Engineering an antibody Fv against a DUF4164 family protein

A lone tryptophan stood out among the many charged side chains of the binding site on this target, a DUF4164 family protein from Gammaproteobacteria. The site was almost entirely helical, and the binder was an antibody Fv. All structures and binding effects described here were predicted by computation, and none was measured experimentally.

Target sequence: MSNDTLDKLREELDDLGERLKRERDELQVKLNLAKLEAREEWDEAEHKWEHFRAKAARVGREAGEASKEVGAAARLLAEEVKEAYRRIRRLL

Starting design: VH: QVQLVQSGAEVKKPGASVKVSCKASGYIYPLSKNGWFRQAPGQGLEWIGDIIPVFGDPNYNEIFKGKATMTADTSTNTAYMELSSLRSEDTAVYYCSRSYKGSNFGYWGQGTLVTVSS VL: DIQMTQRPDSLSASVGDRVTMSCKSSQSLLDSGINIDRLTWYQQKPGQPPKLLIYWSNIRHSGVPDRFSGSGSGTDFTFTISSLQPEDIATYYCQNSNRDTYTFGQGTKVEIK

In silico complex, binder last:
């Protein structure tokens, strides 16, 4: 994987992370008084978010092909977190 | 719904290793944790560690780091825990468990007795 | 690490009695973000694996009879059996359910007089 391609992957994951964090922060303030079902969905979403951050943090610390695989896993986790936030928003 | 079946009882000598398996059947929530616990005769429960099989990211109780090694094979829905350098104090029933939606251990295997004696 | 202390170590009661036991943690188990306490109660009968009864201090797991309940917050928690049944003879464990570590109390053994 070229340095330019790796740099673009890092930028993509950083952008995804920032957008997800903003949505997370918006939802988080509403959960203190939410119904049990929403709080359970949030707990699962936090699990996925935690793994997304861990995978994204590895991109750029590892050599090309390893970063490509970890980056692909991070993208999939980002989609799962987005979908989880949509479900939580419906429950609030 | 979820059933966990562990490998059979083992008798080991001090210094040996043992590998306990835990096969899951039924629906498995993709990000559920597989937890490992032990209970010495007449004693309470002790957490050894957990692993999320799809990520292979083990989290160990500090006192078991270097002693326990957890792995998982998602193609067979089987988790493994290996204990090295066994001592008589390691004699216990070892349990595997699967979390219900991430962090609540709601499914338990039948236990595996490991006896360490000289 | 978070240490969990249960009281009493054992108790003996008659069928139909209300039974209570306590669990104290060395640190708050409150997750203020979602306003829950990460405290779990298990039942363990002799020769059997533990059975999850209560999670988040007061939520009954699916299929758990209504006579089992949990209460408390922060560091002080209570588990109650409203009317003791013969099949409730067991040891009951509280557990810190923090995602980072899982520590158990030493257990409370419940026997029938």

Residues are numbered sequentially along each chain, not by an antibody convention. The prefixes H: and L: mark the binder's heavy and light chains, and residues without a prefix belong to the target.

In the starting model, CDR-L1 lay against L31, N32, R39 and the tryptophan, W42, while CDR-L2 covered L36, R39, E40 and D43. The heavy chain met the next stretch, from E44 to K55, and reached L77. This design served as the first best design so far.

Variant 1. H:Y29G/L:I34K, compared with the best design so far, was predicted to bind far more weakly. H:Y29 had rested against E44 and hydrogen-bonded to it, while L:I34 had packed against L31, R39 and W42. The variant could not be placed reliably on the target, so its contacts were unknown. A lysine may have been ill suited to a partly nonpolar patch beside the positive R39, but the two replacements were not tested separately.

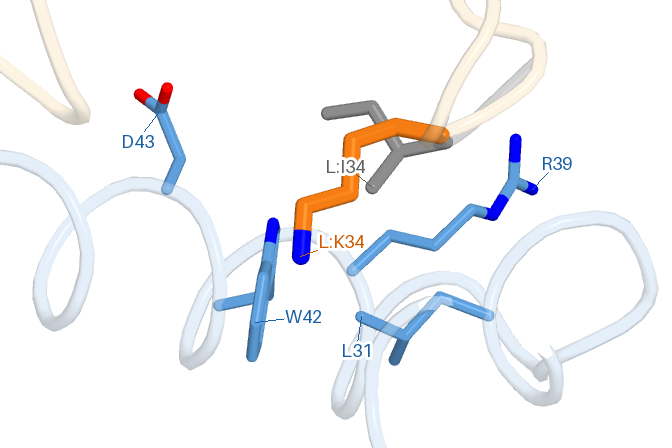
L:I34K laid onto the earlier design's pose, with the old side chain gray, the new one orange, and target residues L31, R39, W42 and D43 blue. Each close-up shows one of several predicted models, with close polar atoms joined by dashes; the description keeps to bonds found in a majority of the models.

Variant 2. According to the model, H:L31Y/L:Y55H/L:I59W probably lowered affinity for the target sharply. H:L31 had lain against K48, L:I59 against L36, and the framework residue L:Y55 had hydrogen-bonded to E40. No dependable pose emerged. The larger aromatic rings may have crowded spaces that suited aliphatic side chains, and the shorter histidine may have failed to reach E40.

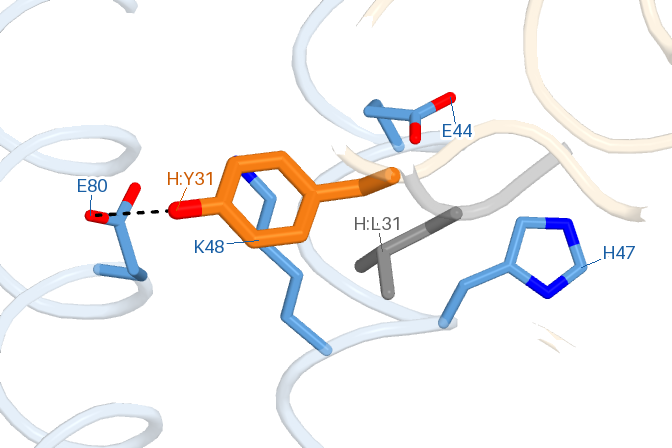
H:L31Y with target residues E44, H47, K48 and E80.

Variant 3. Carrying H:F55G/H:G102T/L:Y55G, the Fv was predicted to be a much weaker binder than the best design so far. The new glycines removed the ring that had touched K55 and L77 and the tyrosine that had bonded to E40. Threonine added a branched side chain where H:G102 had made a backbone hydrogen bond with E44. With the binding geometry uncertain, lost aromatic surface was only a plausible explanation.

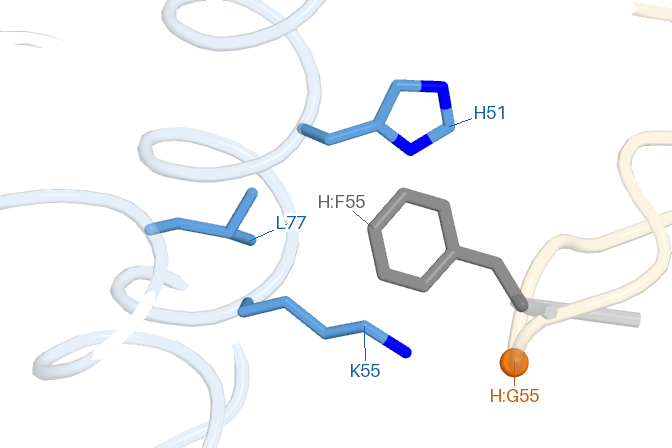
H:F55G laid onto the earlier design's pose, near target residues H51, K55 and L77.

Variant 4. Introduced into the best design so far, L:Y55K/L:W56K produced a large loss in computed binding. L:W56 had spread across L36, R39, E40 and D43, next to the hydrogen bond from L:Y55 to E40. Lysines might seem natural partners for these acidic residues, yet the model found no convincing complex. Flexible, charged chains presumably could not stand in for broad rings.

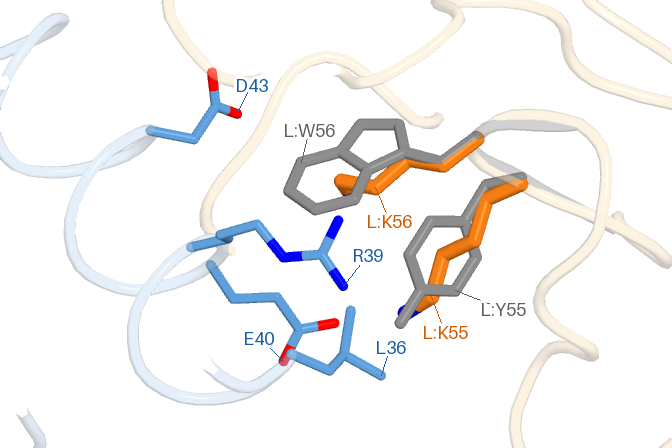
L:Y55K/L:W56K superimposed on the earlier pose, with target residues L36, R39, E40 and D43.

Variant 5. With H:L31Q/H:F55E/L:W56N, the Fv ranked far below the best design so far in predicted binding. Polar side chains replaced hydrophobic ones that had covered K48, the K55 and L77 patch, and the surface around L36, respectively. The new contacts could not be established. A reasonable inference was that even a highly charged helix needs nonpolar partners, because its long side chains expose hydrocarbon as well as charge.

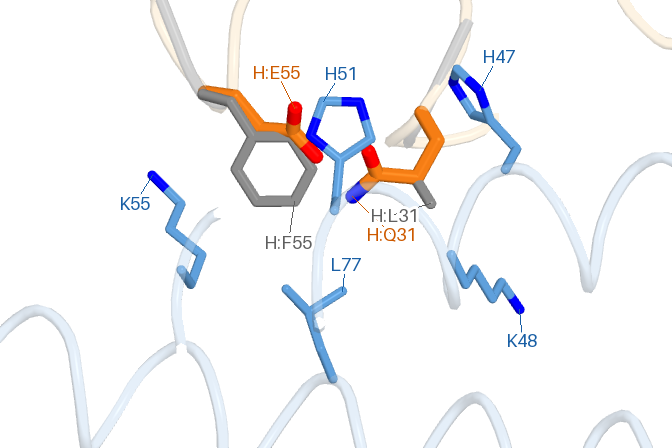
H:L31Q/H:F55E laid onto the earlier pose, with target residues H47, K48, H51, K55 and L77.

Variant 6. L:G33F/L:N35E/L:W56V greatly weakened modelled binding to the target. L:G33 had only grazed Q28, L31 and N32, whereas L:N35 had touched N32 and formed a backbone hydrogen bond with R39. The variant's placement was unreliable. Valine, though hydrophobic, was perhaps too small to cover the footprint of L:W56, but either CDR-L1 replacement could also have contributed.

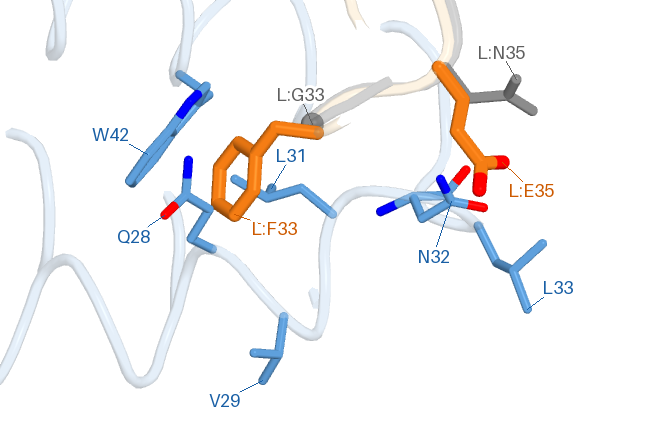
L:G33F/L:N35E overlaid on the earlier pose, near target residues Q28, L31, N32 and W42.

Variant 7. H:Y29N/L:I34W/L:I36D, set against the best design so far, was far weaker in predicted binding. Both isoleucines had packed against R39, with L:I34 also reaching L31 and W42, and H:Y29 had bonded to E44. Aspartate could in principle pair with R39, but there was no trustworthy structure to show it. The bulky tryptophan and the new charge may instead have spoiled the fit of CDR-L1.

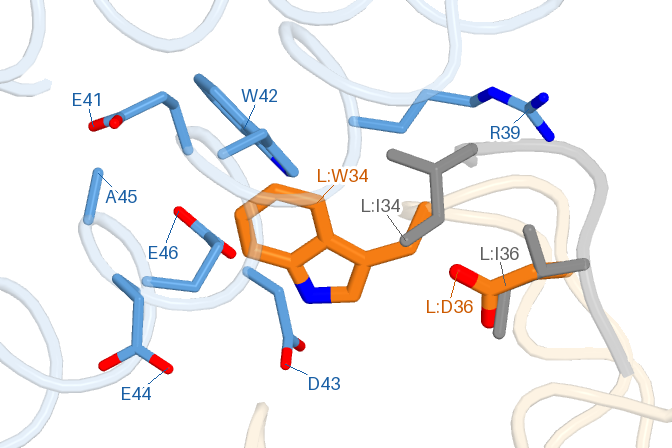
L:I34W/L:I36D laid onto the earlier pose, beside target residues including R39, W42, D43 and E46.

Variant 8. In the model, H:F55W/L:G33Y/L:R99A probably reduced affinity by a wide margin. Alanine could not retain the salt bridges from L:R99 to D43 and E50. The other replacements added bulk where H:F55 had met K55 and L77 and where L:G33 had skimmed Q28, L31 and N32. Because the complex was poorly defined, crowding could not be distinguished from lost charge pairing.

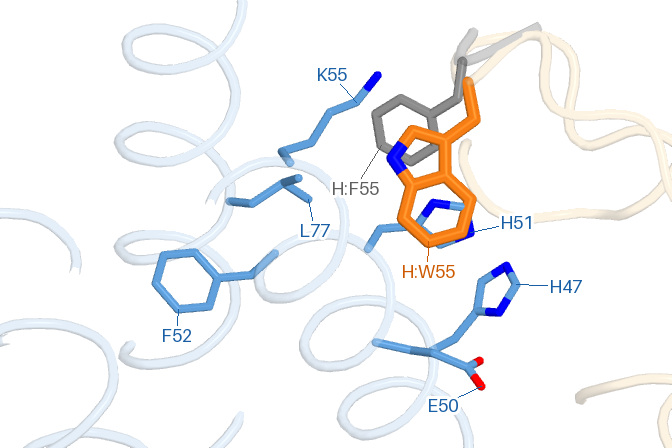
H:F55W superimposed on the earlier pose, near target residues H47, H51, K55 and L77.

Variant 9. Bearing H:Y29K/H:K101Y/L:R38H, the Fv was expected to bind much more weakly than the best design so far. L:R38 had formed a salt bridge with D43, H:K101 had brushed D43 and E44, and H:Y29 had bonded to E44. No clear binding mode was found. Histidine is shorter than arginine and mostly uncharged at neutral pH, so a broken pairing with D43 was one possible cause.

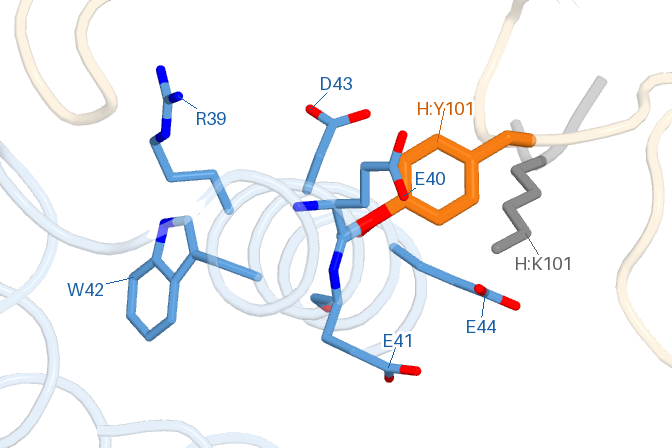
H:K101Y with target residues R39 through E44.

Variant 10. Placed in the best design so far, L:N35E/L:W56Y caused a large predicted loss of binding. Tyrosine kept an aromatic ring at the position facing L36, R39, E40 and D43, but a smaller one. Glutamate put a charge where L:N35 had contacted N32 and R39. The pose was again uncertain, and since L:N35E had also appeared in variant 6, the loss could not be assigned to the tyrosine alone.

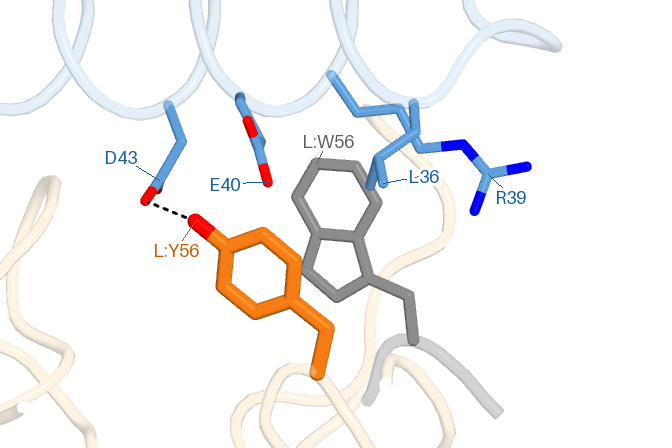
L:W56Y with target residues L36, R39, E40 and D43.

Variant 11. With H:K101R/L:G33T/L:R99W, the Fv ranked alongside the best design so far in computed binding. Where lysine had made only glancing contact, H:R101 formed salt bridges with E40 and E41. L:T33 packed against Q28, and its backbone hydrogen-bonded to that of N32. L:W99 gave up the salt bridges to D43 and E50 and lay against E46, H47 and E50. Gains and losses may have cancelled, and the variant was not kept.

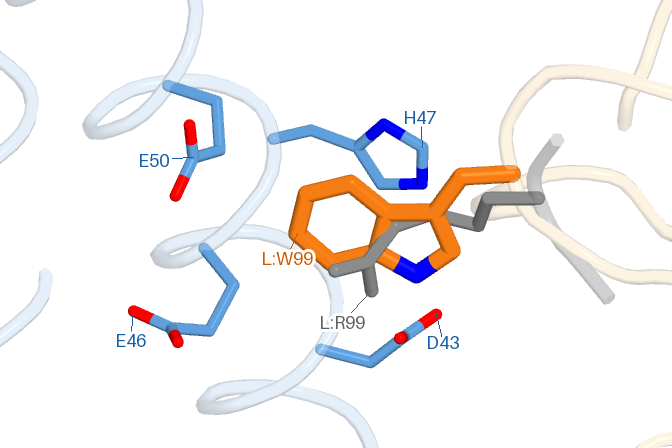
L:R99W with target residues D43, E46, H47 and E50.

Variant 12. H:Y100I/L:I59L weakened predicted binding to the target. Neither H:Y100 nor its replacement held a steady target contact, and L:L59 touched L36 as the isoleucine had. H:K101 even gained a salt bridge with E41. The contacts did not explain the loss, and the starting design remained in place.

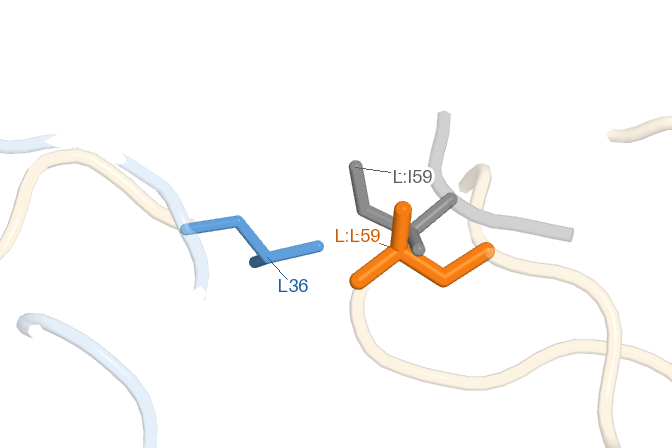
L:I59L beside target residue L36.

Variant 13. H:Y29P/H:K101R/H:N104R, compared with the best design so far, was predicted to bind more strongly. H:R101 again paired with E40 and E41, and H:R104 formed a salt bridge with E40 where asparagine had made no lasting contact. Proline gave up the contacts of H:Y29 with E44, which were thus dispensable in this setting. Long, positive side chains in CDR-H3 plausibly suited the acidic patch, although no single replacement could be credited. All three were carried forward.

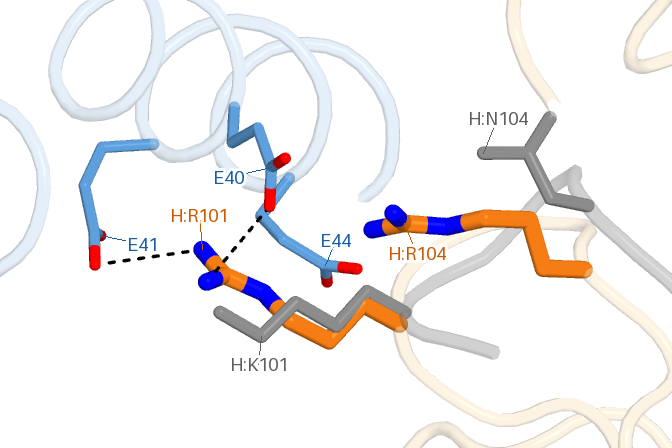
H:K101R/H:N104R with target residues E40, E41 and E44.

Variant 14. According to the model, H:G102P/L:G33T probably raised affinity further. H:P102 exchanged the glycine's backbone hydrogen bond with E44 for packing against E44 and H47. L:T33 turned a marginal contact into packing against Q28 and W42, a hydrogen bond to Q28 and a backbone-to-backbone bond with N32. Elsewhere, H:R101 lost its salt bridge with E40. Replacing the glycines may have filled gaps and stiffened the loops, and both replacements joined the best design so far.

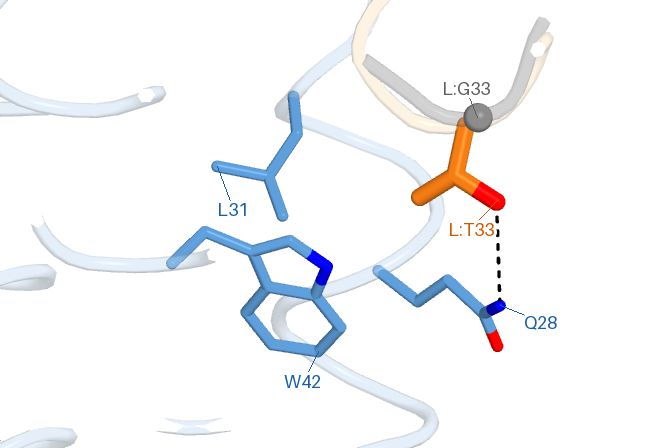
L:G33T with target residues Q28, L31 and W42.

Variant 15. Carrying H:F55Y/H:R104T/L:T33I, the Fv was modelled as a weaker binder than the best design so far. H:Y55 still lay against H51, K55 and L77, but H:T104 lost the salt bridge with E40. L:I33 preserved the threonine's packing and backbone bond but had no hydroxyl to offer Q28. H:D57 also lost a salt bridge with K55, and L:Y55 no longer packed against E40. The missing polar interactions seemed the likeliest cause, and the variant was set aside.

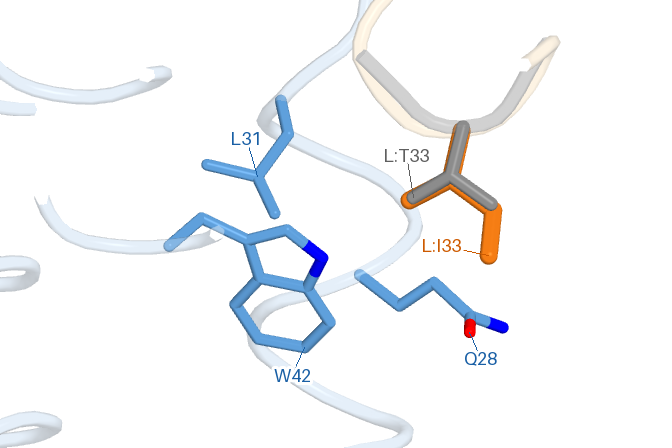
L:T33I with target residues Q28, L31 and W42.

Variant 16. Introduced into the best design so far, H:F55L/L:S57A/L:N98G produced essentially no net change in predicted binding. H:L55 maintained contact with H51, K55 and L77 and added a backbone hydrogen bond with K55, while H:L31 gained contact with L77. Neither light-chain position steadily engaged the target before or after. Leucine apparently supplied enough nonpolar surface to substitute for the ring, but the replacements were not adopted.

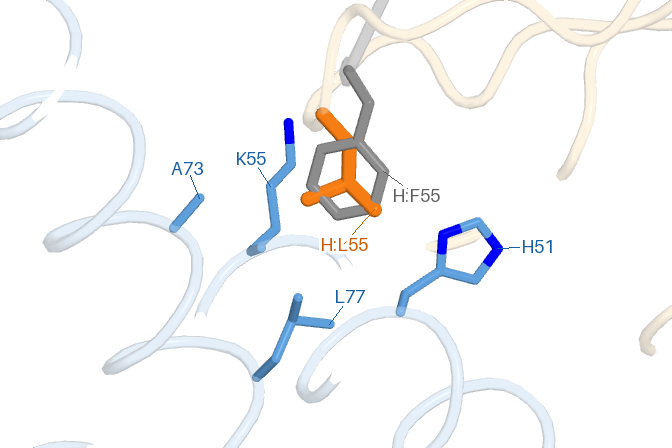
H:F55L with target residues H51, K55, A73 and L77.

Variant 17. With H:I52L/H:R101K/L:W56H, the Fv fell far below the best design so far in predicted affinity. H:L52 still touched H51, and H:K101 kept the salt bridge that the arginine by then made with E44. L:H56, however, only grazed E40 and D43, whereas tryptophan had covered them along with L36 and R39. The links from H:R104 to E40 and from L:S32 to N32 also disappeared. New heavy-chain packing against L76, L77 and E80 did not compensate. Loss of the large ring was the most plausible cause, though it was not isolated.

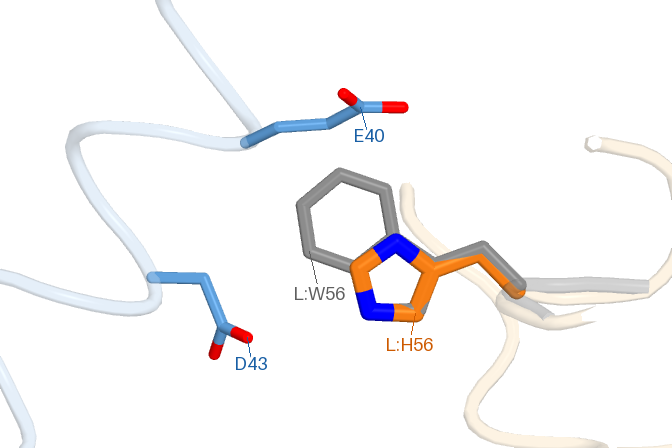
L:W56H with target residues E40 and D43, the old binder laid onto the new pose.

Variant 18. H:P30I/H:V54I/H:F55L left computed binding about unchanged. At positions that had lacked steady contacts, H:I30 just reached E80 and H:I54 just reached L76. H:L55 made the same contacts as in variant 16, and H:L31 again touched L77. The added contacts were probably too peripheral to matter, and the variant was not retained.

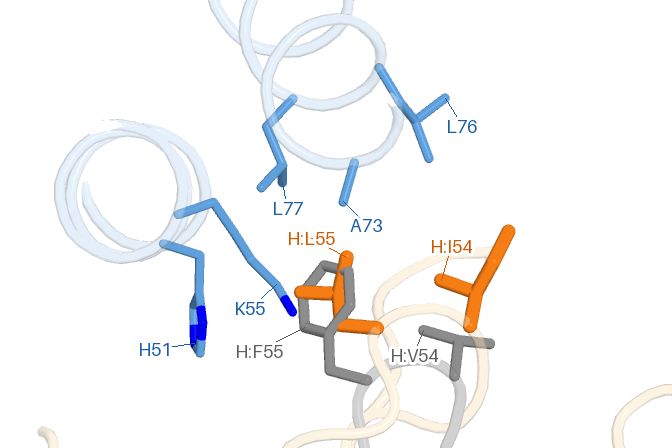
H:V54I/H:F55L with target residues H51, K55, A73, L76 and L77.

The best design overall was variant 14, which differed from the start by H:Y29P/H:K101R/H:G102P/H:N104R/L:G33T. It was predicted to bind far better than the starting design, and its interface was modelled with confidence.

Final design: VH: QVQLVQSGAEVKKPGASVKVSCKASGYIPPLSKNGWFRQAPGQGLEWIGDIIPVFGDPNYNEIFKGKATMTADTSTNTAYMELSSLRSEDTAVYYCSRSYRPSRFGYWGQGTLVTVSS VL: DIQMTQRPDSLSASVGDRVTMSCKSSQSLLDSTINIDRLTWYQQKPGQPPKLLIYWSNIRHSGVPDRFSGSGSGTDFTFTISSLQPEDIATYYCQNSNRDTYTFGQGTKVEIK

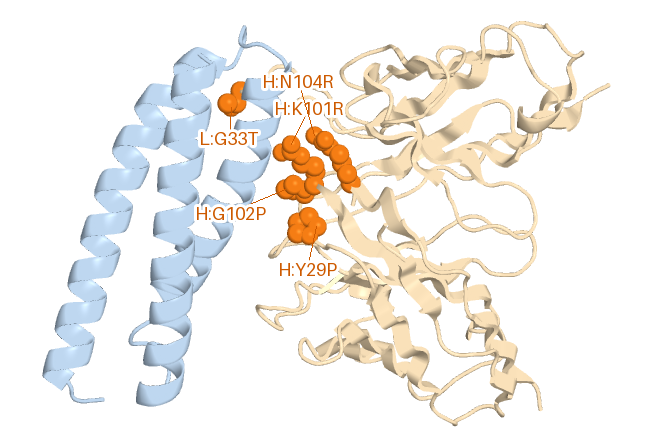
The whole final complex, with the target pale blue, the binder pale orange and the side chains that differ from the start shown as orange spheres.

At the acidic centre of the site, the predictions favored long, positive side chains: H:R104 paired with E40, H:R101 with E44, and L:R38 and L:R99 with D43. Beside these, they favored a broad tryptophan at L:56 across L36, R39, E40 and D43, and a tyrosine at L:55 to bond with E40. Compact residues suited the close approaches, with proline at H:102 against E44 and H47, and threonine at L:33 offering a hydroxyl to Q28.

On the flanks, the predictions favored medium-sized hydrophobic side chains: L:I34 against L31, R39 and W42, H:L31 against H47 and K48, and phenylalanine or leucine at H:55 against H51, K55 and L77. The acidic H:D57 complemented K55 and R58.

Every variant combined replacements, so these preferences remained inferences. Taken together, the predictions argued against shrinking L:W56 or L:Y55, putting polar or charged residues at the hydrophobic packing positions, and forcing large rings into H:31, L:33 or L:34.